Student: The target is holo-[acyl-carrier-protein] synthase from an unclassified Parcubacteria group organism: MKSIGIDIVEVKRFRNVPYKKGSVFYSKIFSDAEIKYCLSKDDPYPHFAARFAAKEAVLKCLKSTIYKIKEVEILNDKKGVPFVRLHGRKSLVVSRFLISLSHTKDQAAAIAFLQ

The starting binder is a nanobody: QVQLQESGGGLVQAGGSLRLSCAASERDFRYYVVGWFRQGPGKEREFAAAIDLDSGRTYYADSVKGRFTISRDNDKNTVYLQMNSLKPDDTAVYYCAASVLSIWTFRRSPGAIDYWGQGTQVTVSS

Predicted complex (target, then binder):
Amino acid sequence: MKSIGIDIVEVKRFRNVPYKKGSVFYSKIFSDAEIKYCLSKDDPYPHFAARFAAKEAVLKCLKSTIYKIKEVEILNDKKGVPFVRLHGRKSLVVSRFLISLSHTKDQAAAIAFLQ
Amino acid sequence: QVQLQESGGGLVQAGGSLRLSCAASERDFRYYVVGWFRQGPGKEREFAAAIDLDSGRTYYADSVKGRFTISRDNDKNTVYLQMNSLKPDDTAVYYCAASVLSIWTFRRSPGAIDYWGQGTQVTVSS
């Protein structure tokens, strides 16, 4: 069954809790791979916000789920195209989700389609 | 790390009131959604109420709307659930929960919530 989710997140939500190594706040939301990716950017906070928005959009497509938000990974391929990886025993569902992310300095948005 | 401590449960007659409290240990709690789930005898845990601590926005399950009021005291890192006009069907263990999730995801996906209290018993007698 097809489903759609969208989410908008204020970048200040992450900028006001600056990343520090060992952060419980960040480690509960983001995988190590996601943190590494965002920190590689000149300003990581719009990228953290966009990934959070994408995770929420994916969770909205699933309606009700046992996945923790950290287990909904938003990754990039070698061409920089974002994709979803779901962790856990149920399935790797990379091919079933299409996502797009965008941000400004102050706001981030993401949309997810479950095919 | 967030630790949640519930209090205020007990025995009350139908039509009575109780106020539950949930105190949190997190230094920067303002970006959390905090809420209450309840689990009656032989039933699955169900959403009751939640508040977004940043915006103050609240959300209630239909079964409690108009009777329960969730509020916050940011200075004490505490969320309150005022339960009025209590019915025997409100008998349950009430669990405080907290997450960085949006209110929408919080109420629909309890399996995605990271932080739970140990629960407090509310018993409403006829």

Where do they meet?

Tutor: At a site of helices and loops, including target Arg13, Phe25, Lys28, Glu56 and the stretch from Leu62 to Ile69. The binder mainly uses CDR3, with help from CDR1. Numbering is sequential along each chain, not an antibody scheme. All structures and binding effects here are computed, not measured.

Student: Binder Ile113 makes a backbone hydrogen bond to target Lys68. Suppose I113Y were present. Would this become a poorer binder?

Tutor: Yes, a far poorer one is predicted, with no reliable placement on the target. The bulky ring may not fit.

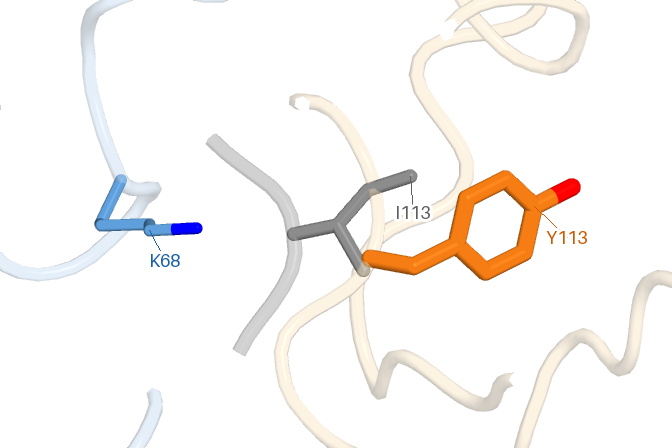
I113Y beside target Lys68, with the old side chain gray, the new one orange and the target blue. Throughout, dashed lines are the polar contacts of just the one model drawn; the text counts only contacts that most of the models share.

Student: Binder Arg30 grazes target Asn16, and binder Asp114 grazes target Lys28 and Lys68. So if I introduce R30Y+D114Y, does binding go down?

Tutor: Yes, predicted binding drops, and the pose is uncertain. Losing a negative charge near two lysines could matter, but either substitution might be responsible.

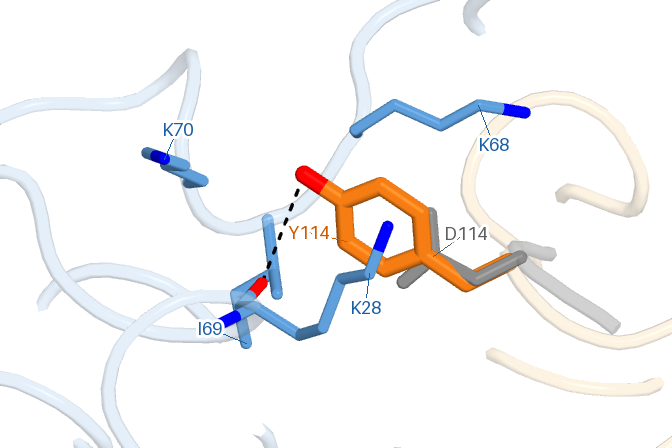
D114Y with target Lys28, Lys68, Ile69 and Lys70.

Student: Binder Tyr31 lies against target Arg13, Asn16 and Val17, hydrogen-bonding to the first two. Binder Gly111's backbone bonds to target Lys68. Would Y31F+G111A hurt the grip?

Tutor: No, predicted binding holds steady. Phe31 loses the hydrogen bonds and trades target Arg13 for Phe25, while Ala111 keeps its bond and reaches target Ile66. Gains and losses may cancel, and the starting design stays.

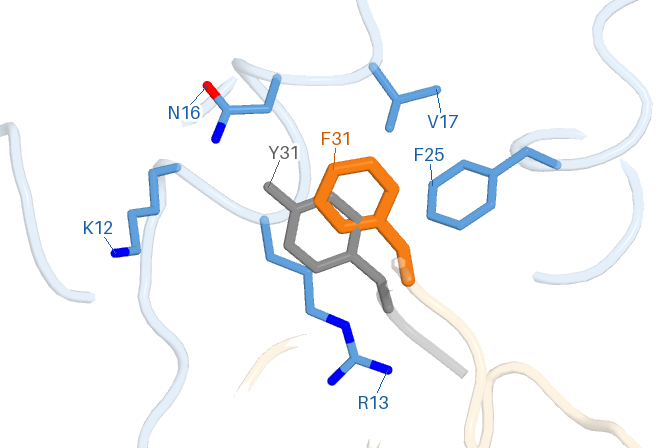
Y31F with target Arg13, Asn16, Val17 and Phe25.

Student: In CDR3, Leu101 rests on target Ile69. Suppose L101A were present. Would the binder be poorer?

Tutor: No, it is predicted to be better. Ala101 only brushes target Phe52, Glu56 and Ile69, but binder Val100 now packs against target Lys28, and binder Ser102 against target Glu56. Although some packing is lost elsewhere, the smaller side chain probably lets the loop settle closer. This becomes the best design so far, and L101A carries forward.

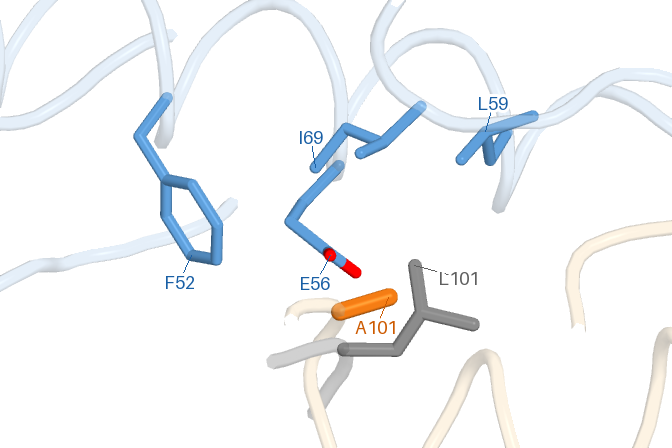
L101A with target Phe52, Glu56, Leu59 and Ile69.

Student: Binder Thr105 hydrogen-bonds to target Glu56. If I add T105A, does binding go down?

Tutor: Yes, predicted binding drops sharply. Ala105 loses that bond and merely grazes target Leu59, while binder Val100 loses its backbone bond to target Arg13. The carboxylate of Glu56 probably needs a hydroxyl partner here, which alanine cannot supply.

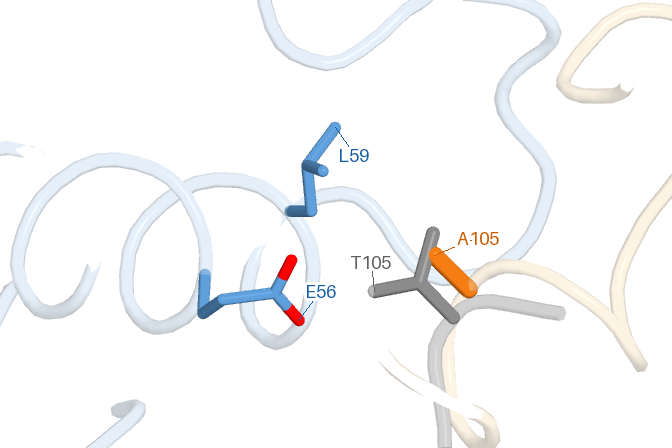
T105A with target Glu56 and Leu59.

Student: Back at binder Ile113, with its backbone bond to target Lys68, would I113Q hurt the grip?

Tutor: No, binding is expected to hold steady, although Gln113 only skims Lys68. A flexible chain may fit where a rigid ring struggles. The substitution is not kept.

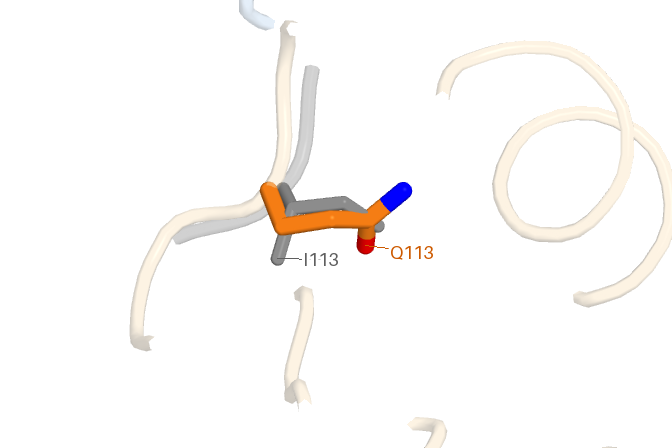
I113Q, with no target residue close enough to draw.

Student: Binder Thr105 bonds to target Glu56, and binder Gly111 to target Lys68. Suppose T105S+G111F were present. Would the binder be poorer?

Tutor: No, it is modelled as about equally good, and neither is kept. Both bonds survive, and Phe111 leans on target Ile66. Serine retains the hydroxyl that alanine lacks, which suggests that this group matters more than threonine's methyl.

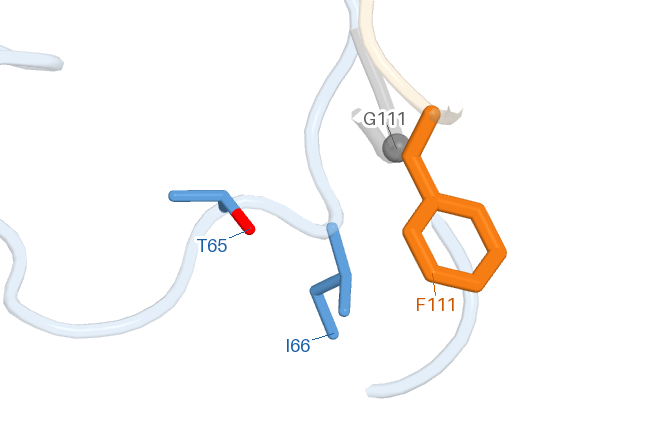
G111F with target Thr65 and Ile66.

Student: So if I introduce T105A+G111E at those same hydrogen-bonding positions, does binding go down?

Tutor: Yes, it falls steeply in the prediction. Glu111 keeps the backbone bond and contacts target Ile66, but Ala105 loses the bond to target Glu56. Since T105A alone does similar damage, it is the likely cause.

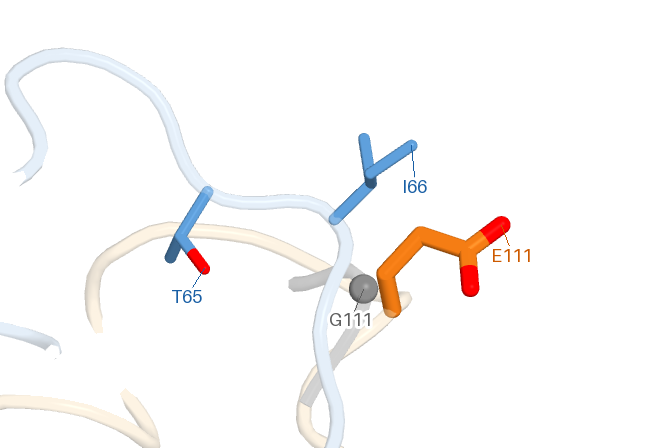
G111E with target Thr65 and Ile66.

Student: Binder Ala112 lightly touches target Thr65, Tyr67 and Lys68. Would A112E hurt the grip?

Tutor: Yes, it is predicted to weaken binding greatly. Yet Glu112 packs against target Lys68 and hydrogen-bonds to the backbone of Lys68 and Ile69, so the contacts don't explain the result. Perhaps burying a larger, charged group costs more than those bonds repay.

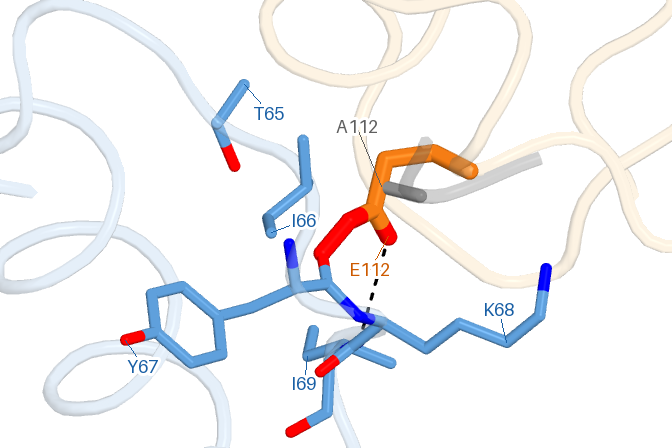
A112E with target Thr65 through Ile69.

Student: Binder Ala112 skims that target loop, and binder Asp114 skims target Lys28 and Lys68. Suppose A112S+D114W were present. Would the binder be poorer?

Tutor: Yes, far poorer by prediction, with no trustworthy pose. Tryptophan's bulk, the lost charge or serine's polarity could each contribute, and this round cannot separate them.

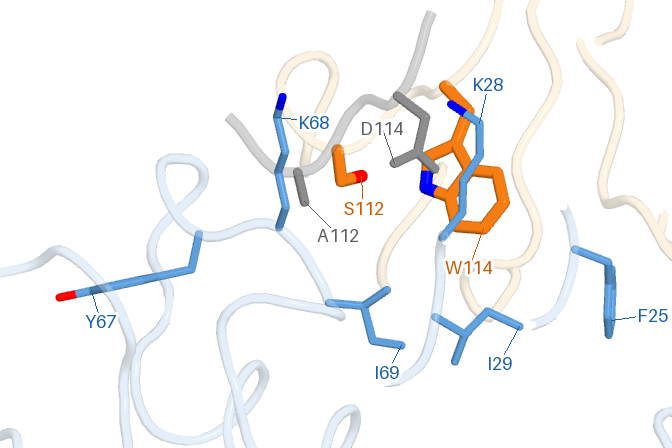
A112S+D114W with target Phe25, Lys28, Tyr67 and Lys68.

Student: If I introduce I113M, where the binder's backbone bonds to target Lys68, does binding go down?

Tutor: No, computed binding holds steady. Like glutamine, Met113 makes only slight contact with Lys68, again suggesting that flexible chains are tolerated. Isoleucine stays.

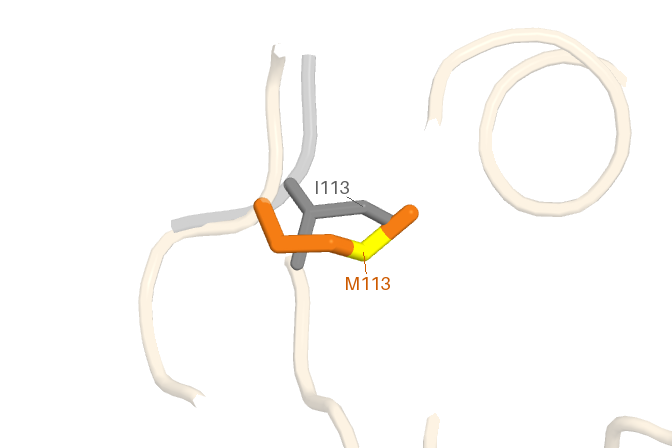
I113M, with no target residue near enough to show.

Student: Binder Trp104 lies against target Lys60. Would W104D hurt the grip?

Tutor: No, binding is expected to stay level, though Asp104 hardly reaches Lys60. The large ring apparently contributes little, or attraction between opposite charges makes up for it. The best design so far is unchanged.

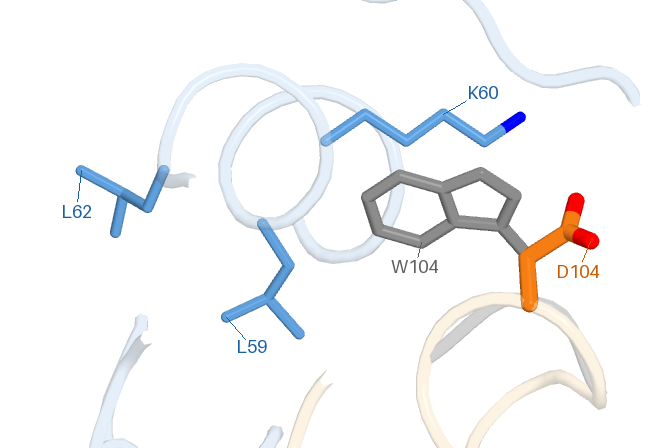
W104D with target Leu59, Lys60 and Leu62.

Student: Binder Val100 nestles against target Phe25, Lys28 and Ile29, and its backbone bonds to Arg13. Binder Ala112 grazes the target loop around Tyr67. Suppose V100P+A112D were present. Would the binder be poorer?

Tutor: Yes, it is predicted to be much poorer, and no dependable pose emerges. Proline may distort a well-placed backbone, while aspartate resembles the unfavorable glutamate at 112. Either could suffice.

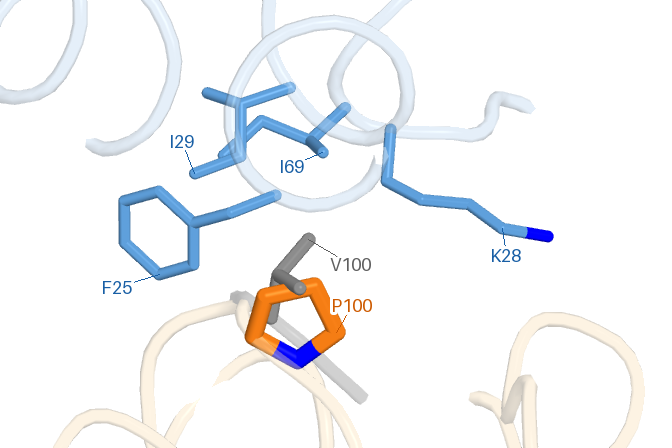
V100P with target Phe25, Lys28, Ile29 and Ile69.

Student: If I introduce W104Y, changing the binder ring that rests on target Lys60, does binding go down?

Tutor: No, modelled binding stays about the same. Tyr104 still lies against Lys60, so a smaller ring seems adequate at this tolerant position. It is not carried forward.

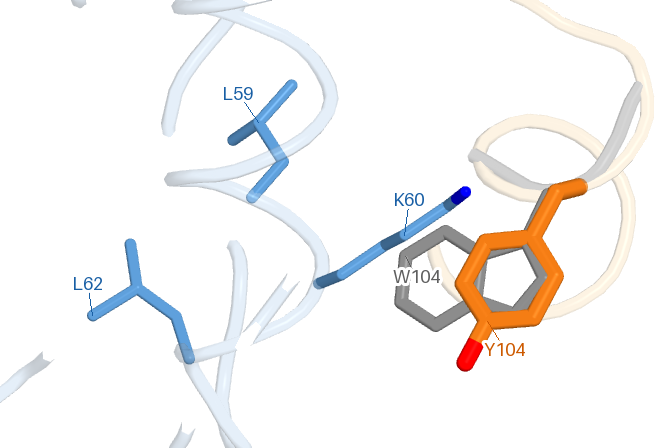
W104Y with target Leu59, Lys60 and Leu62.

Student: Binder Ser102 presses against target Glu56, bonding through both backbone and side chain, while binder Ala112 just reaches target Thr65, Tyr67 and Lys68. Would S102I+A112R hurt the grip?

Tutor: Yes, predicted binding weakens severely, leaving no reliable pose. Isoleucine removes a hydroxyl partner for Glu56, and arginine may crowd the target loop, but neither effect is isolated.

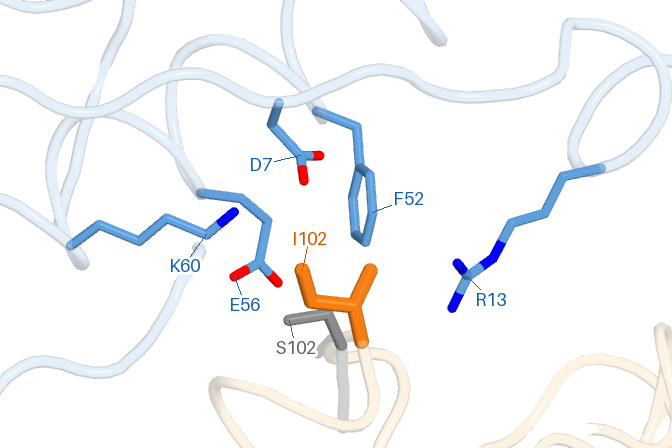
S102I with target Arg13, Phe52, Glu56 and Lys60.

Student: Binder Asp28, in CDR1, has no lasting target contact, and binder Gly111 has its backbone bond to target Lys68. Suppose D28T+G111N were present. Would the binder be poorer?

Tutor: No, it is predicted to be better, and both are kept. Binder Thr28 and Tyr32 now pack against target Phe25. Asn111 keeps the bond and meets target Ile66, while binder Arg108 bonds to target Leu62's backbone. Uncharged threonine plausibly suits an aromatic neighbor better than aspartate does, but neither substitution can take the credit alone.

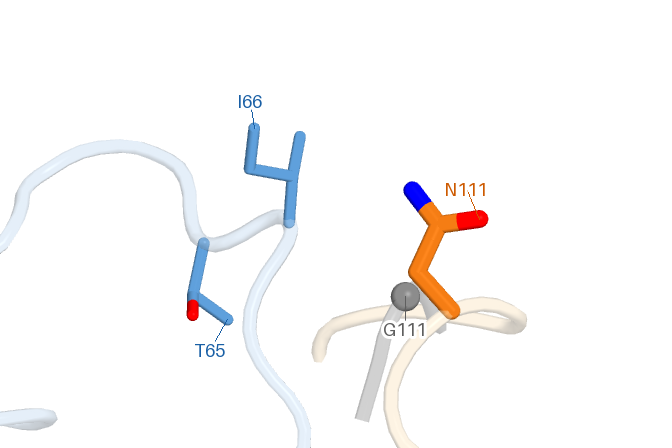
G111N with target Thr65 and Ile66.

Student: Which design is best overall?

Tutor: D28T+L101A+G111N, which has a confidently modelled interface and is predicted to bind far better than the start: QVQLQESGGGLVQAGGSLRLSCAASERTFRYYVVGWFRQGPGKEREFAAAIDLDSGRTYYADSVKGRFTISRDNDKNTVYLQMNSLKPDDTAVYYCAASVASIWTFRRSPNAIDYWGQGTQVTVSS

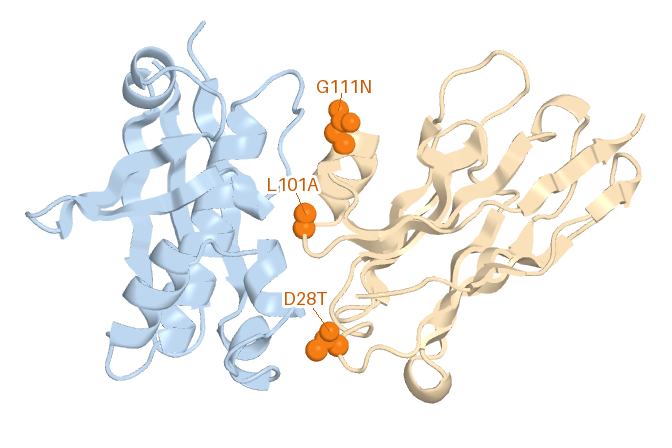
The final complex, with the target pale blue, the binder pale orange and the D28T+L101A+G111N side chains as orange spheres.

Student: What does this target want from a binder?

Tutor: The predictions favor small hydroxyl-bearing residues at binder positions 102 and 105 to hydrogen-bond with target Glu56, with the clearest evidence at 105. Nearby, they favor alanine over leucine at 101, and keeping Val100 against target Phe25, Lys28 and Ile29. Binder Arg108, Ser109, Asn111 and Ile113 hold the target stretch from Leu59 to Lys68 through hydrogen bonds involving backbone atoms. In CDR1, Thr28, Tyr31 and Tyr32 gather around target Phe25.

Binder positions 104 and 111 appear to accept varied side chains, and 113 accepts flexible ones. The predictions argue against losing the hydroxyl at 105, placing tyrosine at 113 or enlarging Ala112, although only glutamate is examined alone there. Proline at 100 and aromatics at 114 also look risky, with the caveat that they appear only in paired substitutions.